# Mutating a nanobody against ThiS

The target is the thiamine biosynthesis protein ThiS from Thermodesulfobacteriota.

Target sequence: MVIVNFRLSEIGRVVISLNDPEKWETLVQRCAARSAIELGTILAVRRGRLLQGDDLVADGDEIEVFPALSGG

Starting nanobody, numbered sequentially rather than by an antibody scheme: QVQLVESGGGLVQAGGSLRLSCAASGRTSSIEKTGWFRQAPGKEREFVAAIASSDGSTYYADSVKGRFTISRDNAKNTVYLQMNSLKPEDTAVYYCAADDIYIKTTRESAFQYWGQGTQVTVSS

In silico complex, binder last:
Amino acid sequence: MVIVNFRLSEIGRVVISLNDPEKWETLVQRCAARSAIELGTILAVRRGRLLQGDDLVADGDEIEVFPALSGG
Amino acid sequence: QVQLVESGGGLVQAGGSLRLSCAASGRTSSIEKTGWFRQAPGKEREFVAAIASSDGSTYYADSVKGRFTISRDNAKNTVYLQMNSLKPEDTAVYYCAADDIYIKTTRESAFQYWGQGTQVTVSS
């Protein structure tokens, strides 16, 4: 399974069954669609590194998601 | 590529009990959430209960809390809805539904796969 923790969000903790690796941008939109909550701009972290939209997510991944803040 | 088949519906007297079953086949390893919805004549389909595959977490509509129990038999790929203390207002077609994402929501759009439904009729 994949765990996605939407921090500072009503979406919260999400558990996903993945059979095959999936692009992060696709997976995160599927999660948002299920919750009917608009995400806005986000940052995603996996194992202490930023996750990009075209990175593959696979079984066993745990991802932390935060609202993106201006001022970089 | 997930198929859901409900069974166990029927006619029962008020105060009685029924157990519905939802057998899953196909790519059942992709199921993370299974739930039940129901549709009474002349009403919109409404959420009843759901269970997570990974940790067995459950949640219920307020109208059935304390009377209905959802459970899962992982070995059989089957989810059950035990319905106790049945009332005439529980009369409906009951649908099994499933999805590959567990989020605690009552929305129909959060469920990708649907069964054909099984009729439950509670007489007074």

Every structure and outcome here is computed, so each verdict comes from a model and not from an experiment.

## Step 1: R27K, E32D, R107Q

True or false: relative to the starting sequence, these mutations favor binding.

Prediction: False; they strongly disfavor it.

In the parent sequence, CDR1's E32 rests against target V15 and hydrogen-bonds to S17. Binder R27 grazes target N19, and R107 in CDR3 leans on target A36. The shorter aspartate may fall short of S17, but the variant has no reliable pose to check.

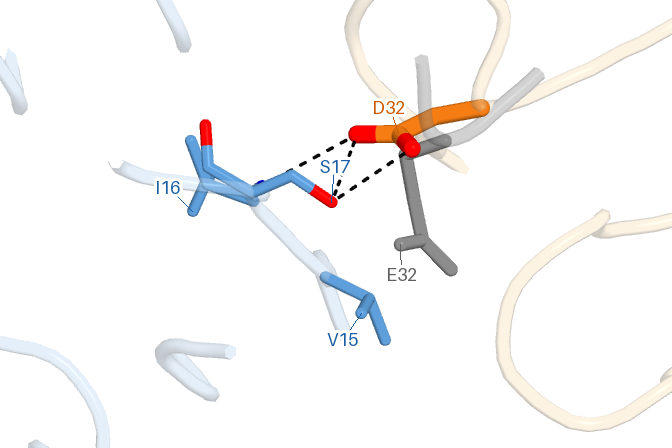
E32D beside target V15, I16 and S17, with the old side chain gray, the new one orange and target residues blue. Dashes in these pictures mark polar contacts in a single prediction; the description keeps to bonds found in a majority of the models.

## Step 2: S30T, I101E, R107W

Do these mutations reduce binding?

Prediction: Yes, severely.

Binder I101, in CDR3, nestles between target strand residue I16 and helix residues R30, C31 and R34. Burying a carboxylate there is plausibly costly, more so than enlarging binder S30, which only skims the target. The model cannot place this variant with confidence, so that remains an inference.

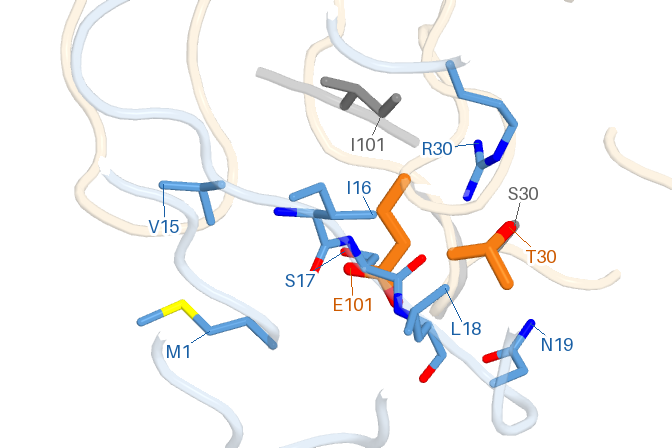
I101E and S30T laid onto the parent pose, near target I16, S17, N19 and R30.

## Step 3: S29N, E32S, S109Y

Do these mutations leave affinity intact?

Prediction: Affinity actually increases.

In CDR1, N29 turns a glancing contact into a hydrogen bond with target N19. S32 gives up glutamate's contacts and bonds to the backbone of target V15, while binder I31 gains a backbone hydrogen bond to S17. Y109 takes over from R107 against target A36.

Compact polar side chains may let CDR1 settle against the target, though no mutation is tested alone. All three carry forward into the new parent sequence.

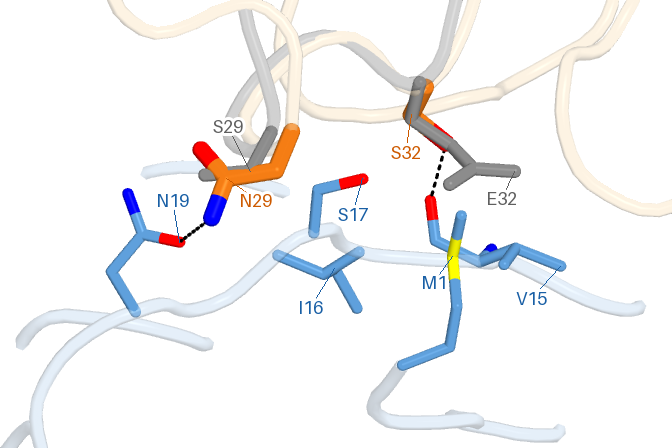
E32S and S29N near target V15, S17 and N19.

## Step 4: S32E, Y102E, Y109S

Real talk: are these mutations bad news for binding?

Prediction: Yes, binding suffers badly.

E32 lies against target V15 and S17 without serine's hydrogen bond, and S109 lets go of A36. Binder I31 loses its bond to S17, and I101 slips off target C31. E102 keeps the backbone pairing with V15, but a charge may suit that hydrophobic neighbor less than tyrosine does.

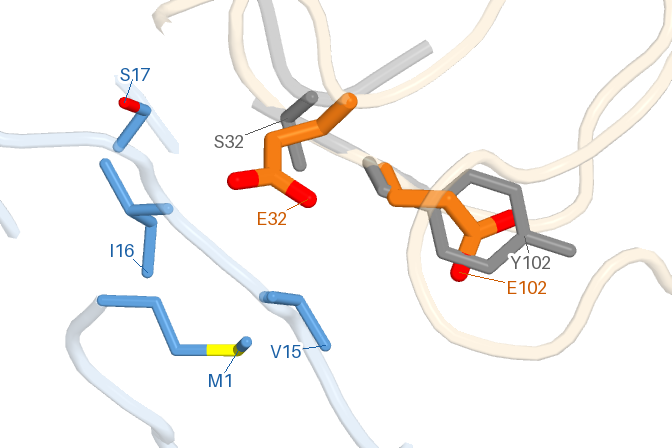
S32E and Y102E beside target V15, I16 and S17.

## Step 5: D99Q, I103M, T105D

In which direction do these mutations push binding?

Prediction: Steeply downward.

Binder D99 forms a salt bridge with target R34, which neutral glutamine cannot reproduce. Binder I103 fits against target V14, C31 and R34, where flexible methionine may sit less snugly. T105 has only a fleeting contact with R34. No dependable complex emerges to separate these effects.

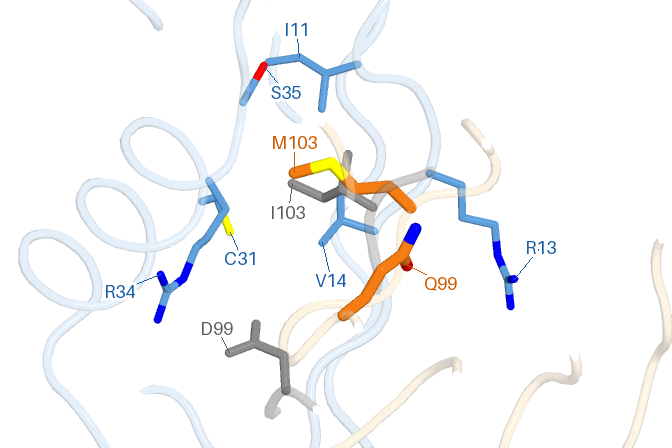
I103M and D99Q near target V14, C31, R34 and S35.

## Step 6: I31L, D99E, Y109E

True or false: relative to the parent sequence, these mutations favor binding.

Prediction: False; they weaken it greatly.

D99E keeps the charge facing target R34 but moves it farther out. I31L reshapes a residue whose backbone bonds to target S17, and Y109E replaces the ring resting on A36 with an acid. The pose becomes uncertain, so preserving the charge at 99 is not enough in this combination.

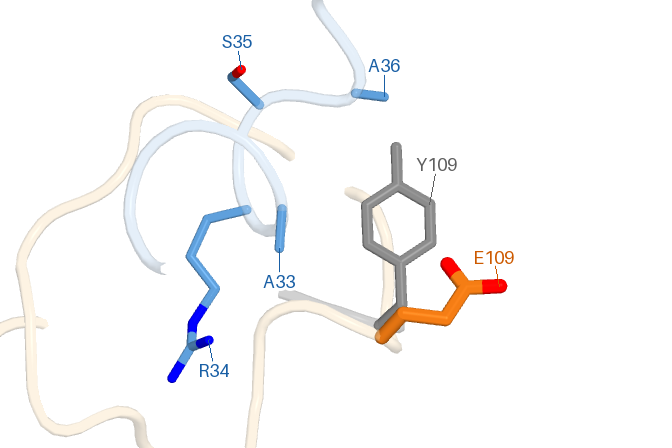
Y109E laid onto the parent pose, near target R34, S35 and A36.

## Step 7: D100P, I101L, Y109P

Do these mutations reduce binding?

Prediction: Yes, by a wide margin.

Binder D100 pairs its backbone with target S17 and forms salt bridges to R30 and R34. Proline has neither the charge nor a backbone NH. Leucine also changes the branching at the enclosed position 101, and P109 removes the ring against target A36. No convincing pose remains.

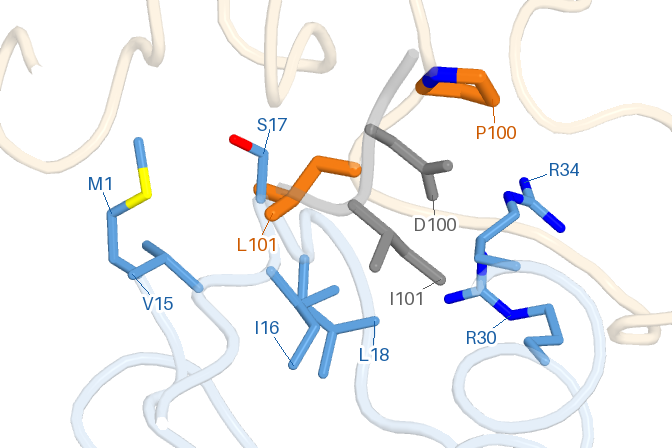
I101L and D100P laid onto the parent pose, near target I16, S17, R30 and R34.

## Step 8: N29F, S32E, Y109S

Do these mutations leave affinity intact?

Prediction: No, affinity drops.

F29 trades asparagine's hydrogen bond to target N19 for packing there and a backbone bond to S17. E32 touches V15 without bonding to it, and S109 leaves A36. A new salt bridge from binder D55 to target R13 does not make up the difference.

As in step 4, which shares S32E and Y109S, the I31 bond and I101's contact with target C31 disappear. The larger drop there could reflect harm from Y102E or compensation here from N29F.

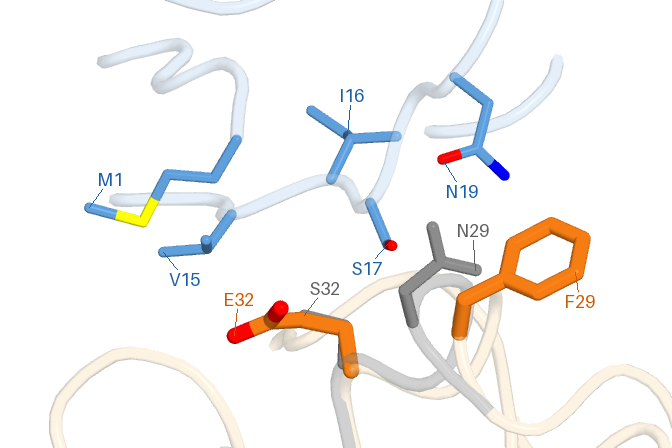
S32E and N29F near target V15, S17 and N19.

## Step 9: I101V, I103H, Y109E

Real talk: are these mutations bad news for binding?

Prediction: Yes, very bad news.

Both isoleucines cover the seam between the target's strand and helix. Valine offers less surface at 101, and histidine brings polarity beside target V14 and C31, while Y109E again removes the ring at A36. Poorer hydrophobic packing is a reasonable guess, with no trustworthy structure to confirm it.

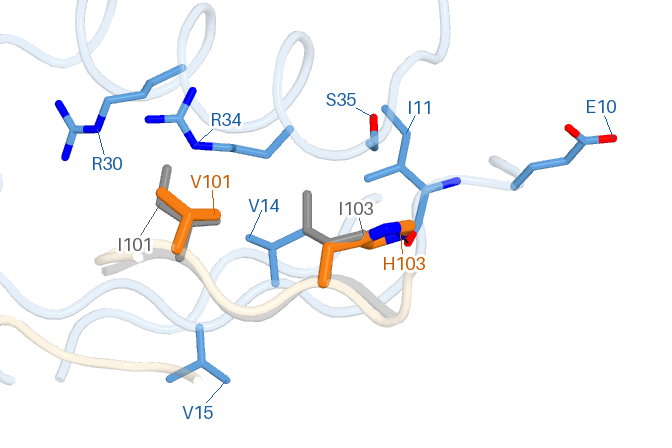
I101V and I103H near target V14, R30, R34 and S35.

## Step 10: N29V, Y102M, I103G

In which direction do these mutations push binding?

Prediction: Far downward.

Valine cannot make N29's side-chain hydrogen bond to target N19. Methionine could in principle keep Y102's backbone pairing with V15, but glycine at 103 removes the whole side chain facing target V14, C31 and R34. That gap may help explain why the model finds no settled pose.

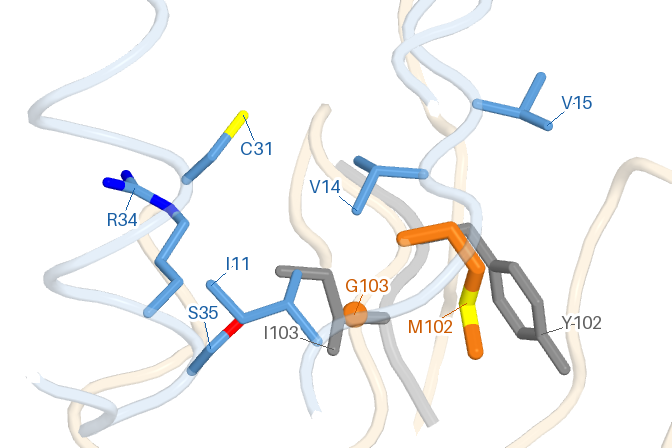
I103G and Y102M near target V14, V15, C31 and R34.

## Step 11: S53R, R107Y, Y109Q

True or false: relative to the parent sequence, these mutations favor binding.

Prediction: True.

In CDR2, S53 only brushes target M1, whereas the longer R53 lies against it and hydrogen-bonds to S17. Binder S32 switches from the V15 backbone to S17, including its backbone, and binder S30 gains a hydrogen bond to target N19.

Neither Y107 nor Q109 makes a lasting contact, so tyrosine's packing on target A36 appears dispensable here. The richer network around S17 is a plausible source of the gain, although S53R is not isolated. All three mutations join the parent sequence.

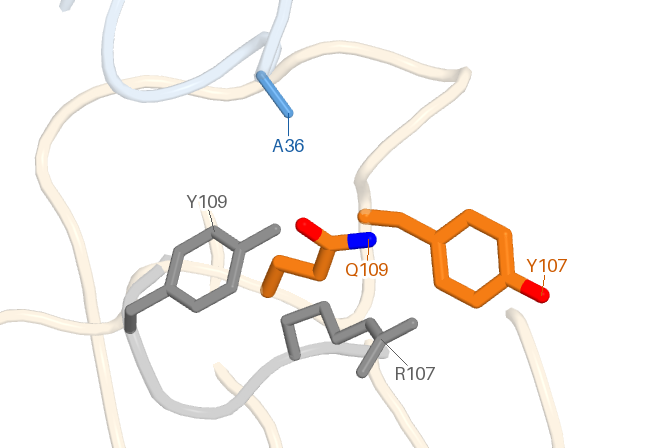
Y109Q and R107Y near target A36, with the old binder laid onto the new pose.

## Step 12: S32E, Y102G, T106V

Do these mutations reduce binding?

Prediction: Yes, sharply.

E32 still hydrogen-bonds to target S17 but loses the bond to its backbone, and binder I31 loses its S17 bond too. G102 keeps the backbone pairing with target V15 without tyrosine's packing. In the parent sequence, T106 bonds to the backbone of target R34 and touches S35. V106, similar in shape but lacking a hydroxyl, does neither.

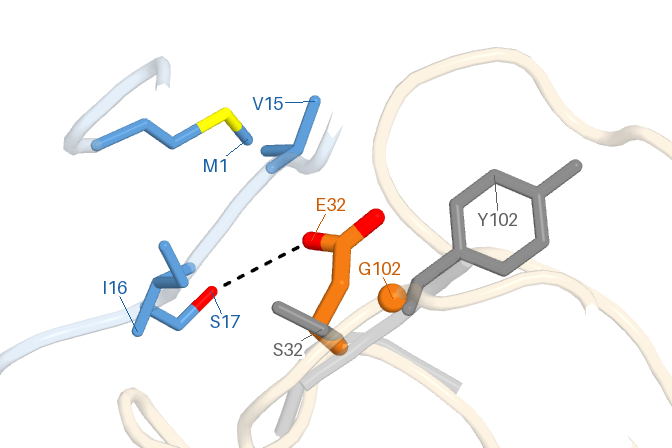
S32E and Y102G beside target V15, I16 and S17.

## Step 13: S30K, D99G, D100W

Do these mutations leave affinity intact?

Prediction: No, affinity plummets.

Both aspartates disappear, leaving target R30 and R34 without their salt-bridge partners. A long lysine also replaces the binder serine that bonds to target N19. The placement is too uncertain to inspect, but lost charge pairing is a likely contributor.

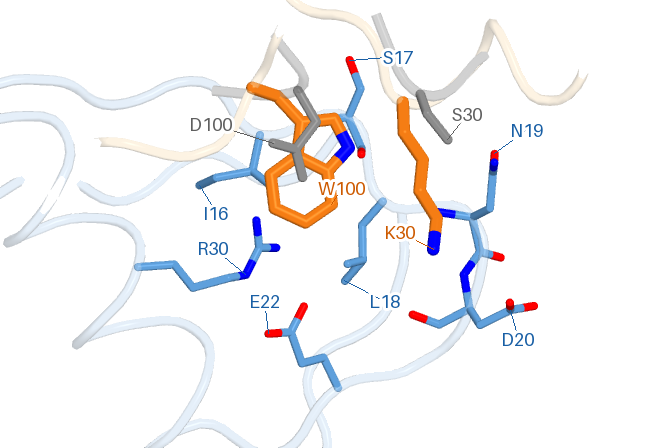
D100W and S30K laid onto the parent pose, near target S17, N19 and R30.

## Step 14: R53F, D99E, Q112V

Real talk: are these mutations bad news for binding?

Prediction: Yes, binding suffers heavily.

Phenylalanine might still touch target M1, but it cannot supply R53's hydrogen bond to S17. Binder Q112 only skims target R34. D99E again appears in a variant without a credible pose, hinting that side-chain length matters at 99, though the accompanying mutations could be responsible.

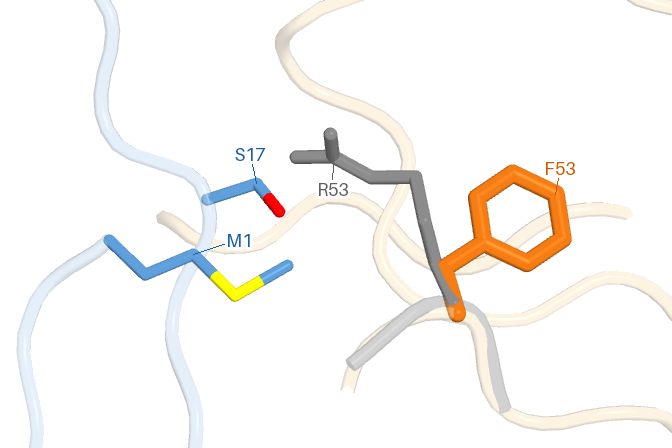
R53F laid onto the parent pose, beside target M1 and S17.

## Step 15: S32R, I101F, T106R

In which direction do these mutations push binding?

Prediction: Well downward.

The larger side chains all find partners. R32 spreads over target V15, I16 and S17, F101 additionally reaches V14 and C31, and R106 forms a salt bridge with target E10.

Yet CDR1 loses the links from binder R27 to target D20, S30 to N19 and I31 to S17, along with position 32's bond to the S17 backbone. The added bulk may pry this loop away.

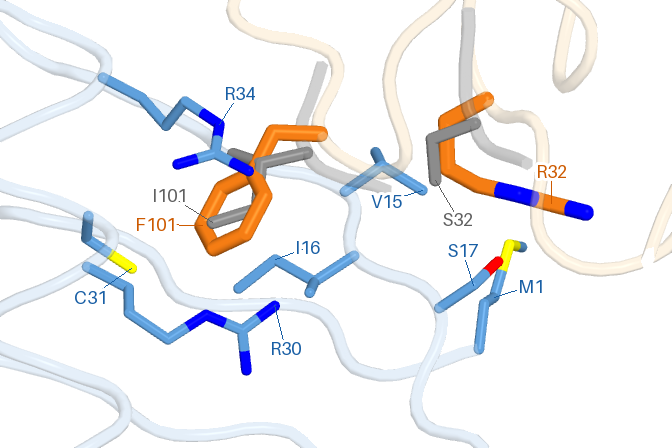
I101F and S32R near target V15, I16, S17, R30, C31 and R34.

## Step 16: R27L, D99W, D100H

True or false: relative to the parent sequence, these mutations favor binding.

Prediction: False; they substantially weaken it.

Leucine cannot keep binder R27's salt bridge to target D20, and neither tryptophan nor histidine provides a negative charge for target R30 and R34. Charge pairing is removed in both CDR1 and CDR3, and the model offers no reliable complex.

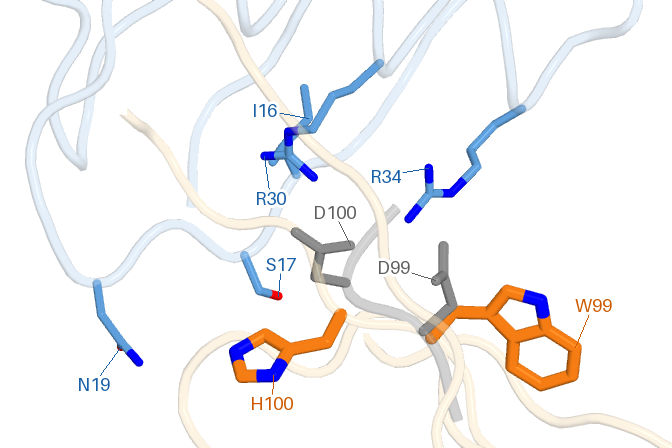
D100H and D99W laid onto the parent pose, near target S17, R30 and R34.

## The resulting design

The best design comes from step 11 and carries S29N, E32S, S53R, R107Y and S109Q relative to the start. It has a confidently modelled interface and much better predicted binding than the starting nanobody.

Final sequence: QVQLVESGGGLVQAGGSLRLSCAASGRTNSISKTGWFRQAPGKEREFVAAIARSDGSTYYADSVKGRFTISRDNAKNTVYLQMNSLKPEDTAVYYCAADDIYIKTTYEQAFQYWGQGTQVTVSS

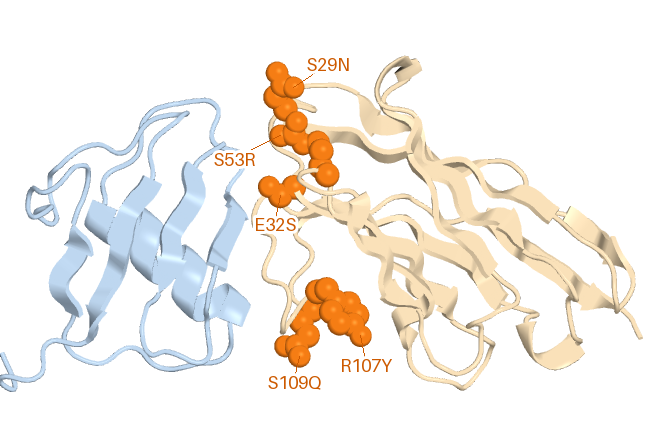
The final complex, with the target pale blue, the binder pale orange and side chains that differ from the start as orange spheres.

## What this target wants

Because the mutations come in groups, preferences at single positions are inferences.

The predictions favor a CDR3 with aspartates at 99 and 100 facing the target's helix arginines, R30 and R34, and isoleucines at 101 and 103 filling the seam between helix and strand. Binder Y102 pairs with and covers target V15, while T106 offers a hydroxyl near the R34 backbone.

Along the target's S17 to D20 loop, they favor hydrogen-bonding partners: small serines at binder positions 30 and 32, the backbone of I31, and long arginines at 27 and 53 that reach target D20 and S17 respectively. Positions 107 and 109 need no steady contact.

They disfavor combinations that alter the aspartates, change the isoleucines' shape or polarity, strip the ring from 102, or put a long, charged side chain at 32. Extra contacts are not expected to help when they cost CDR1 its hydrogen bonds.